A phenylalanine on a helix of the target, a tetratricopeptide repeat protein from Thermogemmatispora sp., offered its aromatic ring to the binder. Nearby helical residues supplied isoleucines and tyrosines, along with a lysine and a glutamate. The binder was a nanobody, altered in steps, each made on the best design so far and compared with that current lead. Every structure and outcome here was a model's prediction, and none was measured in a laboratory.

Target sequence: QIGIPQIICNILYEYGFVYLEQERFELAEKAFNEMLSFIPEGGQDLIALAQYGLARVAAAKGQLNQALSLARASAKVLELVGYRYAKEVRNWLRSICQD

Starting nanobody sequence: QVQLQESGGGSVQAGGSLKLSCAASGRTGELRMIGWFRQAPGQDREFVATIVGSELLLYADSVKGRFTISRDNAKNTGYLQMNSLKPEDTAVYYCAAAFAIGRGRRGVEFYWGQGTQVTVSS

Predicted starting complex, target first:
């Protein structure tokens, strides 16, 4: 049985990217930040996913330094725990670092 | 200790409306989330609608445009207005709420309501 914290985090993550795709950056940022409030104890993977979402919003807003800081923090955690999204975050981080 | 009191369920014909309520009682921190999930026989509990924080209103695609979620902070109560009901909406509806633990932003405590039956006949 999936508990409420995981369900809400998944919903917020998905909706954060929907808002980002619609260029509704303030709502996207709010969704990812609210995700941090519901993460259960030991949910470092969820924290890293929220950080990745916030990095995507920051980049879309032209805030490159903040995007890099958040994405690097996210990738580090995901690589440490062997999470399947680590490659995605690293690839995206490389894409925003190139000229 | 928090308890969620649910009300407003019942039987209606397709096309009808119902309004669910979920009132929290007991000592609580700040209300961080309130929402509804539903469970039809033989199925997993599925998301219906939620208010997260002060301004994120999120709806499952299957209810968008037909259901409206709202809340009254002074009463620690959430409401789900369900319009244009379909037989597929038949389920037990469970309120869920999250309240802040202490002063920090790291933790919340989650509570389920006891569930209320909604039956929509053809």
């Amino acid at each position: 049985q999936i508990g409420i914290p995981q369900i809400i985090c998944n919903i917020l993550y998905e909706y954060g990217f929907v808002y980002l795709e619609q260029e509704r950056f303030e709502l996207a940022e709010k969704a990812f930040n609210e995700m941090l409030s519901f993460i259960p104890e030991g949910g470092q993977d969820l924290i890293a996913l929220a950080q990745y979402g916030l990095a995507r919003v920051a980049a879309a807003k032209g805030q490159l330094n903040q995007a890099l800081s958040l994405a690097r923090a996210s990738a580090k955690v995901l690589e440490l725990v062997g999470y399947r999204y680590a490659k995605e975050v690293r690839n995206w981080l490389r894409s925003i670092c190139q000229d | 200790q928090v308890q969620l009191q649910e009300s407003g369920g019942g039987s209606v014909q397709a096309g009808g409306s119902l309004k669910l309520s979920c009132a929290a009682s007991g000592r609580t921190g700040e209300l961080r989330m309130i929402g509804w999930f539903r469970q039809a026989p033989g199925q997993d509990r599925e998301f219906v609608a939620t208010i997260v924080g002060s301004e994120l209103l999120l709806y499952a695609d299957s209810v968008k445009g037909r259901f409206t979620i709202s809340r009254d902070n002074a009463k620690n109560t959430g409401y789900l207005q369900m319009n244009s009901l379909k037989p597929e909406d038949t389920a037990v509806y469970y309120c869920a709420a999250a309240f802040a633990i202490g002063r920090g932003r790291r933790g919340v405590e989650f509570y389920w309501g006891q569930g209320t039956q909604v039956t929509v006949s053809s």

Residues are numbered sequentially along each chain, without an antibody numbering scheme. At the start, the target's Phe38 was surrounded by the nanobody's Arg32 and Met33 from CDR1, Val52 from CDR2, and Ala98, Val108 and Phe110 from CDR3. CDR2 also reached the target's Tyr15 and Lys30, while the framework residues Phe37, Phe47 and Trp112 rested on the target's Ile7, Ile11 and Ile4, respectively.

The first step put threonine in place of Glu55 and arginine in place of Leu56, both in CDR2. The modelled interface deteriorated sharply, and the nanobody could no longer be placed reliably. Glu55 had formed a salt bridge with the target's Lys30, and Leu56 had lain against Lys30 and Ala31. Removing a negative charge and adding a positive one beside that lysine probably turned attraction into repulsion, although the two changes were not tested separately.

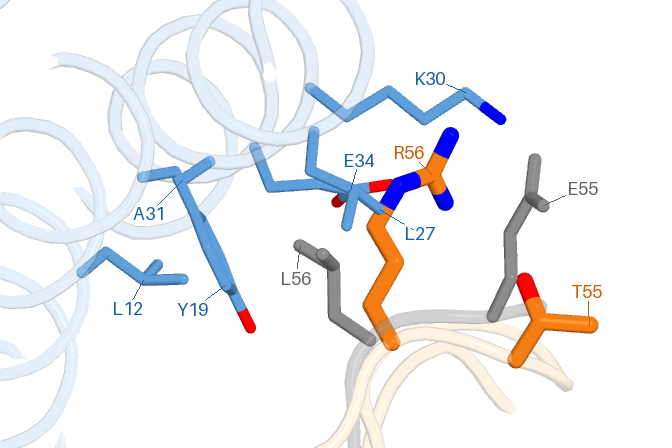
Arg56 and Thr55, laid onto the earlier pose near the target's Lys30 and Ala31, with old side chains gray, new ones orange and target residues blue. These views use one predicted model apiece and draw its polar contacts as dashes; the description keeps to bonds found in a majority of the models.

Phenylalanine in place of Ala98, in CDR3, made the modelled interface deteriorate. The alanine's methyl group had touched the target's Phe38, whereas the variant had no dependable pose. A whole ring may have been too much for that space.

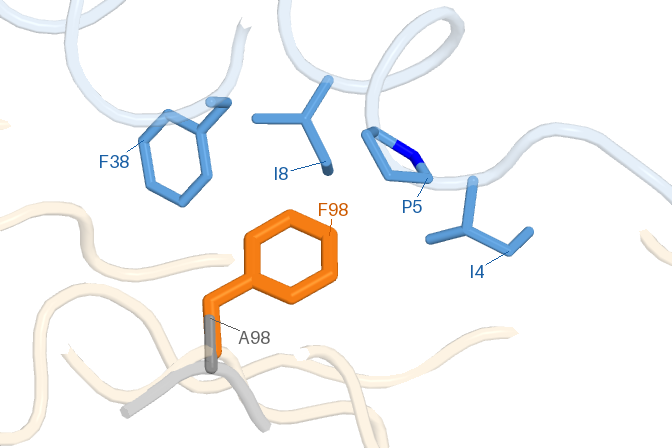
Phenylalanine in place of Ala98, with the target's Ile4, Pro5, Ile8 and Phe38.

Next came proline in place of Arg32 and phenylalanine in place of Leu56, and the interface deteriorated. Arg32 had hydrogen bonded to the target's Ser37 and lain against Phe38; proline lacked the bond and only grazed the ring. Phe56 kept the leucine's contacts and added the target's Leu12 and Tyr19, yet this wider reach did not rescue the pair.

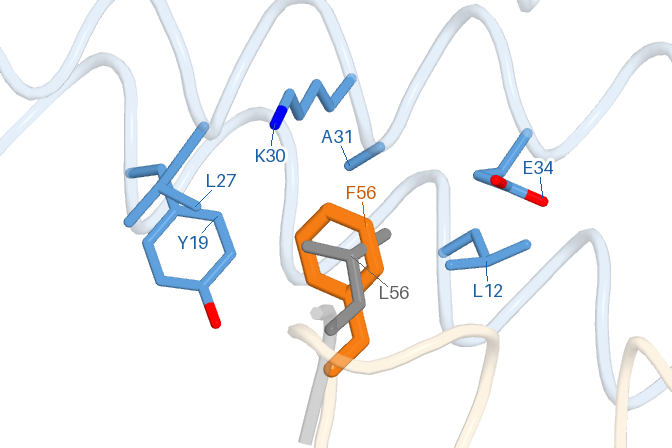
Phenylalanine in place of Leu56, among the target's Leu12, Tyr19, Lys30 and Ala31.

With isoleucine in place of Leu58 in CDR2 and tyrosine in place of Phe110 in CDR3, the modelled interface improved. Ile58 kept the contact with the target's Tyr15 and also reached Ile11. Tyr110 preserved the ring's packing against the target's Ile4, Pro5 and Phe38, and added a hydrogen bond to the Phe38 backbone. Elsewhere, the nanobody's Phe37 gained the target's Ile11, its Ala96 gained Ile4, and the backbone of its Leu57 bonded to Tyr19, while its Val52 left Leu12. These conservative changes seemed to refine the fit, though neither could be credited alone. Both were carried forward in the new lead.

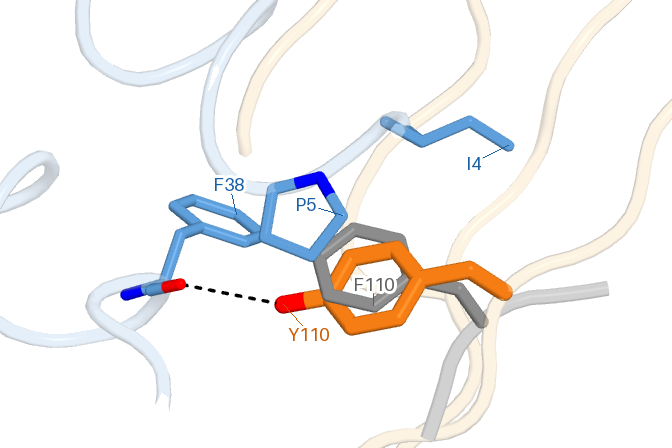
Tyrosine in place of Phe110, beside the target's Ile4, Pro5 and Phe38.

Tyrosine in place of the new Ile58 brought a steep deterioration. The ring still met the target's Ile11 and Tyr15, but the pose shifted. The nanobody's Phe37 lost Ile11, its Val52 lost Glu34 and its Leu57 lost the bond to Tyr19, although Val108 regained a contact with Phe38. The larger side chain apparently fitted only by displacing its neighbours.

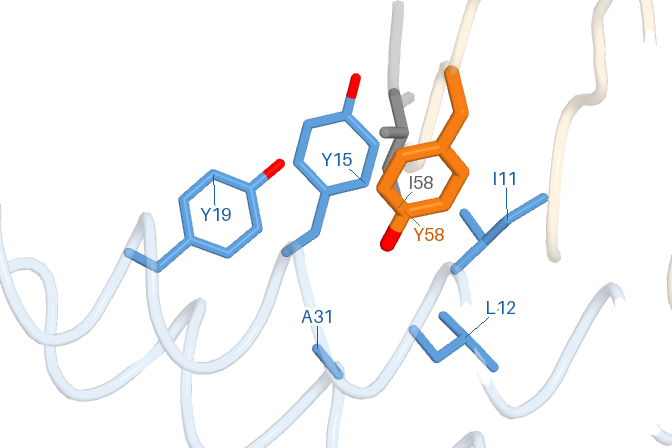
Tyrosine in place of Ile58, near the target's Ile11, Leu12, Tyr15 and Tyr19.

The following step placed serine at both Thr50 in CDR2 and Arg106 in CDR3. The interface deteriorated greatly. Position 50 only brushed the target's Ile8 before and after, and position 106 had no lasting partner in either form. The nanobody's Leu57 lost its bond to Tyr19 and its Ala98 settled against Phe38, but the contacts did not explain so large a decline.

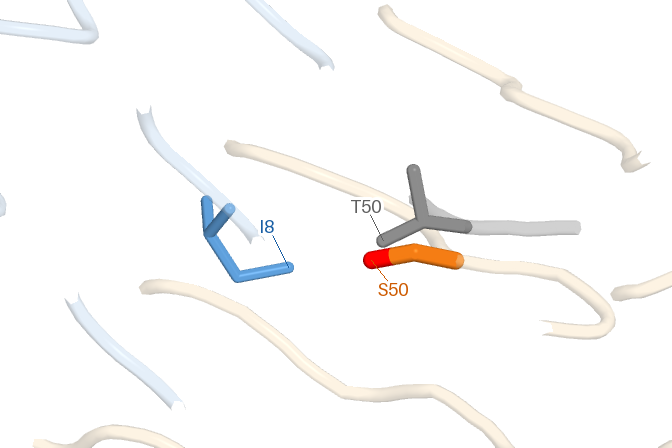
Serine in place of Thr50, next to the target's Ile8.

Asparagine in place of Arg32, together with serine in place of Tyr111 in CDR3, caused a severe deterioration and left the pose uncertain. Tyr111 had scarcely reached the target's Ile4, while Arg32 had engaged both Ser37 and Phe38. Asparagine may have been too short to do the same, though the tyrosine could also have been supporting its own loop.

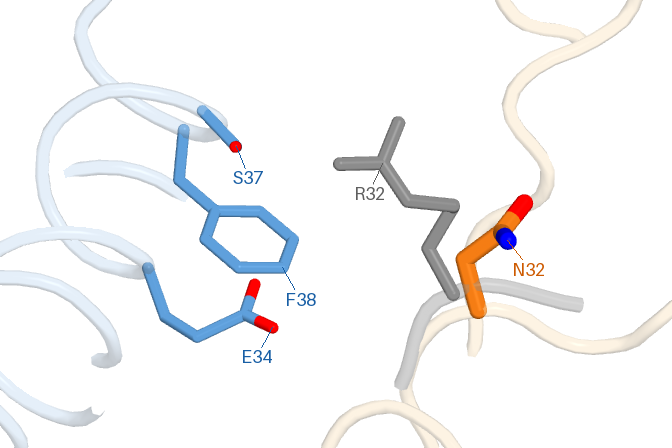
Asparagine in place of Arg32, laid onto the earlier pose with the target's Glu34, Ser37 and Phe38.

Histidine in place of Leu57, in CDR2, left the modelled interface essentially unchanged. The backbone bond to the target's Tyr19 dwindled to a faint contact. The nanobody's Tyr110 also lost its hydrogen bond and Ala96 left Ile4, while Val52 gained Ile8. Neither hydrogen bond therefore appeared indispensable. The lead kept its leucine.

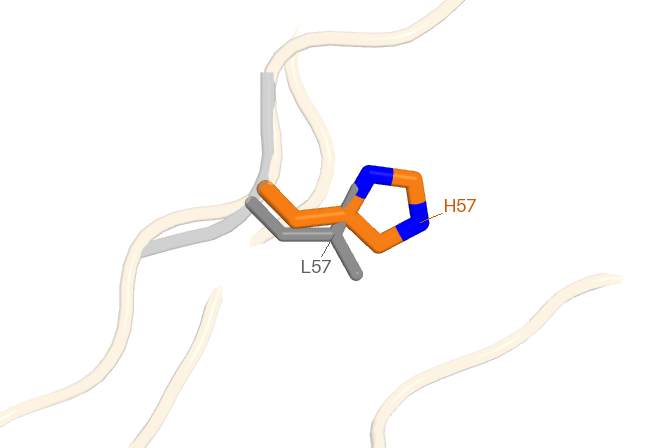
Histidine in place of Leu57, with no target residue near enough to be drawn.

Phenylalanine in place of Ala98 was tried again, now on the current lead, and the interface deteriorated markedly. Here the alanine had only skimmed the target's Phe38, whereas the ring pressed against Ile4, Pro5, Ile8 and Phe38. However, the nanobody's Tyr110 lost its packing on Phe38, its Phe37 lost Ile11, and the Leu57 bond disappeared. The new ring seemed to compete for a surface that Tyr110 already covered, so its extra contacts came at the expense of existing ones.

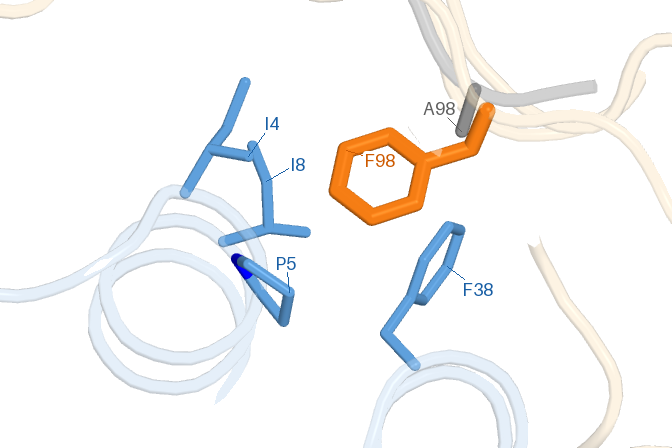
Phenylalanine in place of Ala98, shown against the target's Ile4, Pro5, Ile8 and Phe38.

When aspartate was put in place of both Val52 and Glu55, the deterioration was large and no credible pose remained. Val52 had rested on the target's Glu34 and Phe38, an unwelcoming spot for a negative charge, which would meet an acid and a nonpolar ring. Aspartate at 55 kept the charge suited to the target's Lys30 but shortened its reach. Either change could have contributed.

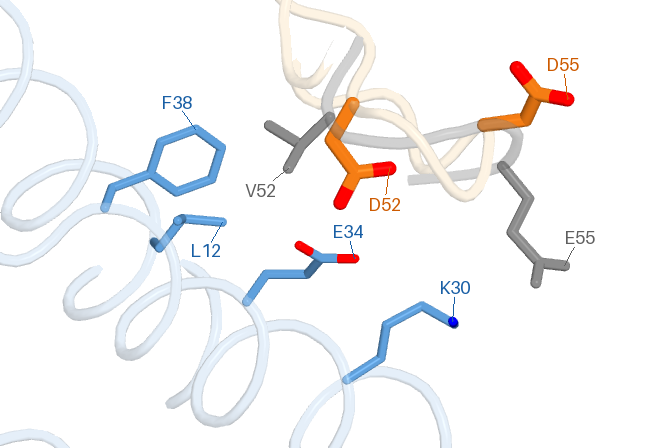
Aspartates in place of Val52 and Glu55, laid onto the earlier pose near the target's Lys30, Glu34 and Phe38.

Histidine in place of Arg32 and glutamate in place of Arg105, in CDR3, made the modelled interface deteriorate badly. The nanobody's position became unreliable. Arg105 had made no persistent contact, so the loss of Arg32's hold on the target's Ser37 and Phe38 was the more direct explanation. The pair also made the nanobody more negative, which may have been unfavourable near the target's glutamates.

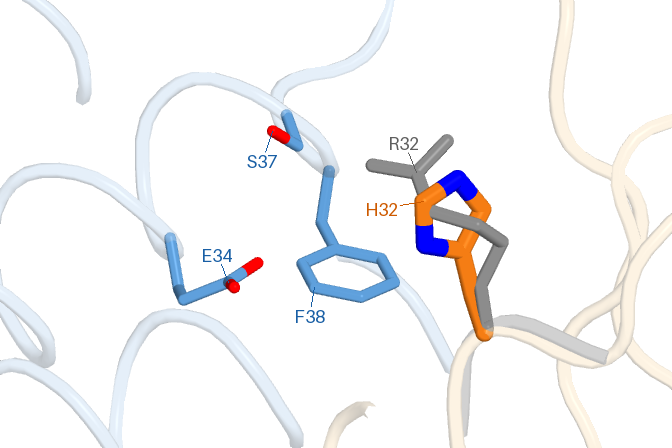
Histidine in place of Arg32, laid onto the earlier pose by the target's Glu34, Ser37 and Phe38.

Deterioration followed the pairing of phenylalanine in place of Ile58 with tryptophan in place of Arg105. Phe58 added the target's Leu12 to Ile11 and Tyr15, Trp105 found the target's Glu41, and the nanobody's Ala98 and Val108 closed on Phe38. Against these gains, its Phe37 lost Ile11, Leu56 lost Ala31 and Leu57 lost its bond. The resemblance to the tyrosine variant suggested that a ring at 58 disturbed the surrounding fit.

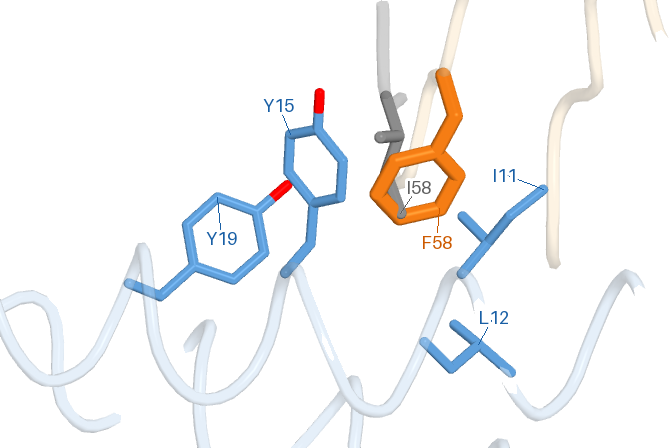
Phenylalanine in place of Ile58, with the target's Ile11, Leu12, Tyr15 and Tyr19.

Tryptophan in place of Tyr111 made no appreciable difference. Either ring made only glancing contact with the target's Ile4, so the added bulk found little to cover. The nanobody's Leu57 again lost its bond to Tyr19 without evident cost, and the lead stayed as it was.

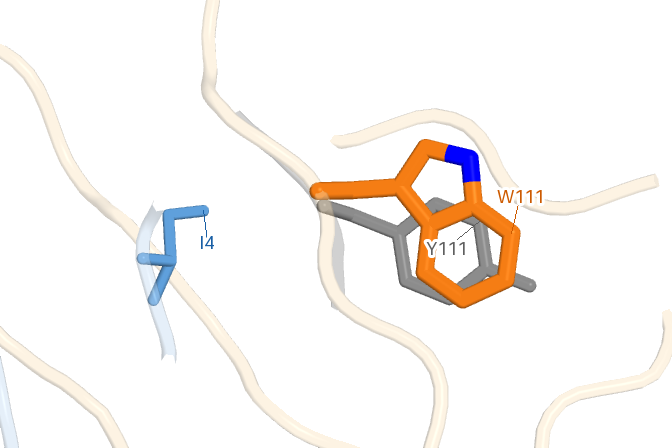
Tryptophan in place of Tyr111, near the target's Ile4.

Another step put lysine in place of both Arg106 and Tyr110, and the modelled interface deteriorated heavily. Position 106 remained without a steady partner. Lys110 still lay along the target's Ile4 and Pro5 but gave up both the packing and the hydrogen bond at Phe38, a residue that the nanobody's Val108 now touched. A flexible, charged chain was probably a poor substitute for a ring on this nonpolar patch.

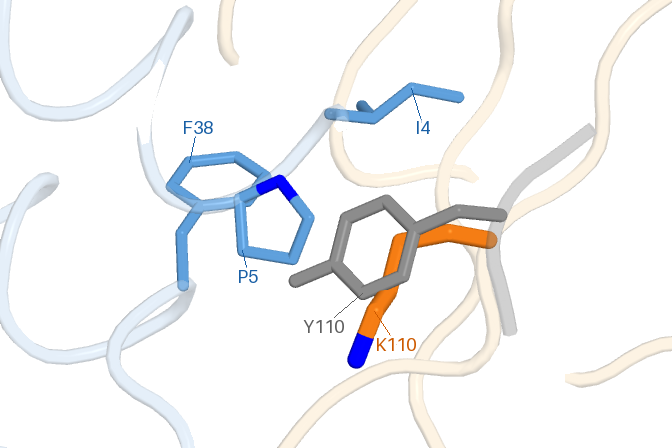
Lysine in place of Tyr110, beside the target's Ile4, Pro5 and Phe38.

Valine in place of Tyr110, made on its own, caused the interface to deteriorate. It too retained the target's Ile4 and Pro5 while losing Phe38. The surroundings rearranged: the nanobody's Phe37 exchanged Ile11 for Ile4, Val52 and Val108 gained Leu12 and Phe38 respectively, and the Leu57 bond broke. Being nonpolar was evidently insufficient, and the position seemed to need the span of a large ring.

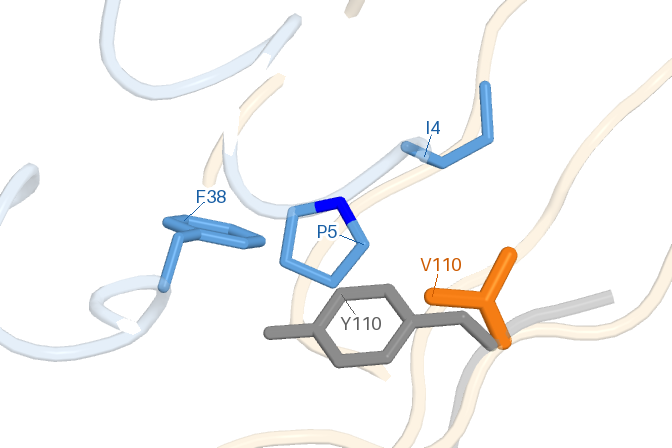
Valine in place of Tyr110, with the target's Ile4, Pro5 and Phe38.

Glutamine in place of Tyr59 in CDR2, combined with isoleucine in place of Tyr110, produced a pronounced deterioration. Gln59 kept the hydrogen bond to the target's Tyr15, as a bond made through the backbone can survive a new side chain. Ile110, like valine, held Ile4 and Pro5 but missed Phe38. The nanobody's Ala98 and Val108 moved against that ring, while Arg32 lost it, Leu56 lost Ala31 and Leu57 lost its bond. The share owed to glutamine remained unknown.

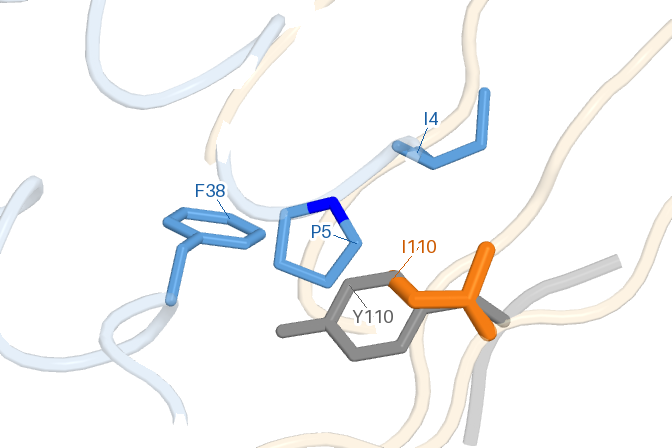
Isoleucine in place of Tyr110, near the target's Ile4, Pro5 and Phe38.

Histidine in place of Val108, in CDR3, improved the modelled interface. In the current lead the valine had merely brushed the target's Ser37, whereas histidine packed against Phe38. Tyr110 lost its hydrogen bond but kept its packing. Valine had touched Phe38 in several poorer variants, so the benefit probably came from adding a flat ring there while leaving the other packing intact. His108 was carried forward in the new lead.

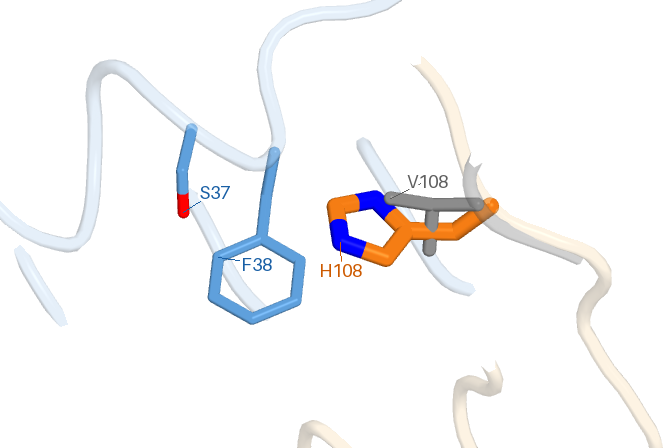
Histidine in place of Val108, with the target's Ser37 and Phe38.

Tyrosine in place of Ile58 was then paired with histidine in place of Tyr110. The interface deteriorated sharply. Tyr58 kept the target's Ile11 and Tyr15, but the smaller, more polar ring of His110 missed Phe38. The nanobody's Arg32, Phe37 and Phe47 lost Phe38, Ile11 and Tyr15, respectively. New contacts from CDR2 to Leu12 and Tyr19, and a bond from His108 to the target's Ser37 backbone, did not compensate. Both changes echoed earlier setbacks.

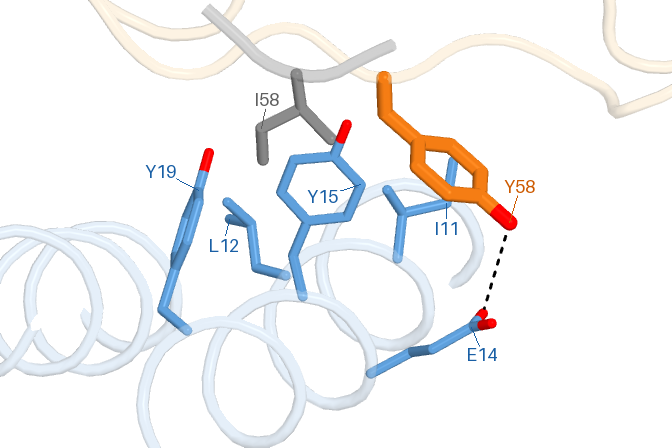
Tyrosine in place of Ile58, among the target's Ile11, Leu12, Glu14, Tyr15 and Tyr19.

With aspartate in place of Arg32 and histidine in place of Tyr110, the modelled interface deteriorated drastically and no pose could be trusted. In this lead, Arg32 had formed a salt bridge with the target's Glu34 besides engaging Ser37 and Phe38. Aspartate would have set a like charge near that glutamate, while histidine probably weakened the cover that Tyr110 had given to Phe38.

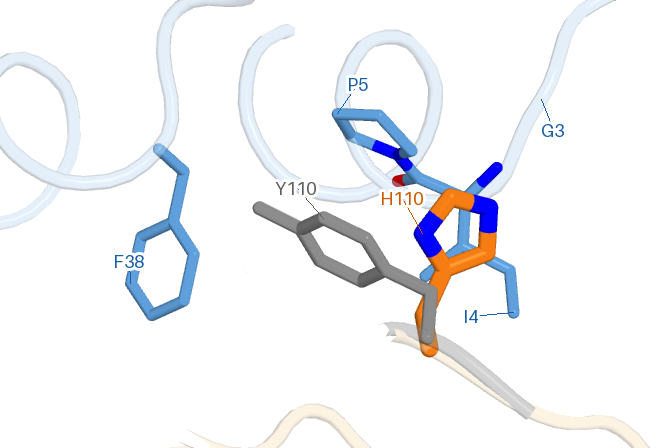
Histidine in place of Tyr110, laid onto the earlier pose with the target's Gly3, Ile4, Pro5 and Phe38.

The best design overall carried Ile58, His108 and Tyr110. Its modelled interface was greatly improved over the start and was predicted with confidence.

Final nanobody sequence: QVQLQESGGGSVQAGGSLKLSCAASGRTGELRMIGWFRQAPGQDREFVATIVGSELLIYADSVKGRFTISRDNAKNTGYLQMNSLKPEDTAVYYCAAAFAIGRGRRGHEYYWGQGTQVTVSS

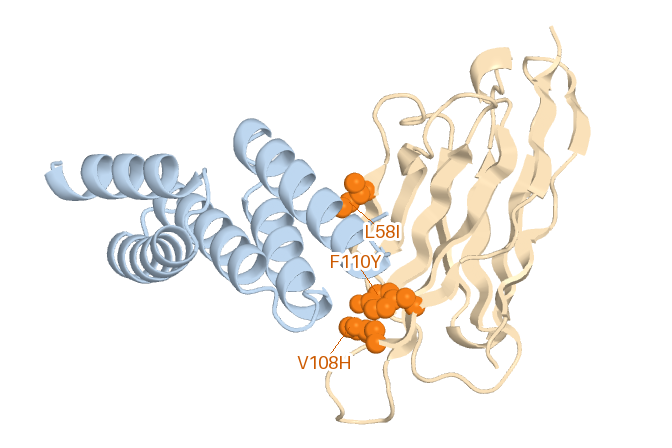
The whole final complex, with the target pale blue, the nanobody pale orange and the side chains that differ from the start as orange spheres.

The predictions favoured a binder that enclosed the target's Phe38 without crowding it. That meant a large aromatic residue at binder position 110, spanning the target's Ile4, Pro5 and Phe38, with histidine at 108 and a small side chain at 98. Nonpolar residues at binder positions 33 and 52 completed the enclosure. A compact, branched residue at 58 suited the target's Ile11 and Tyr15, alongside framework rings at 37, 47 and 112 that covered the helical isoleucines throughout.

At the polar edge, the predictions favoured arginine at binder position 32, facing the target's Glu34 and Ser37, and glutamate at 55 with leucine at 56, facing Lys30, although these were only ever changed in pairs. The nanobody's Lys64 lay near the like charge of the target's Arg24, a possible liability that went untested. The changes to avoid were rings at binder positions 58 and 98, smaller or charged residues at 110, and probably acids near the target's Glu34 or bases near its Lys30. Preserving the packing around the target's Phe38 appeared to matter more than keeping the hydrogen bonds made by the binder's Leu57 and Tyr110.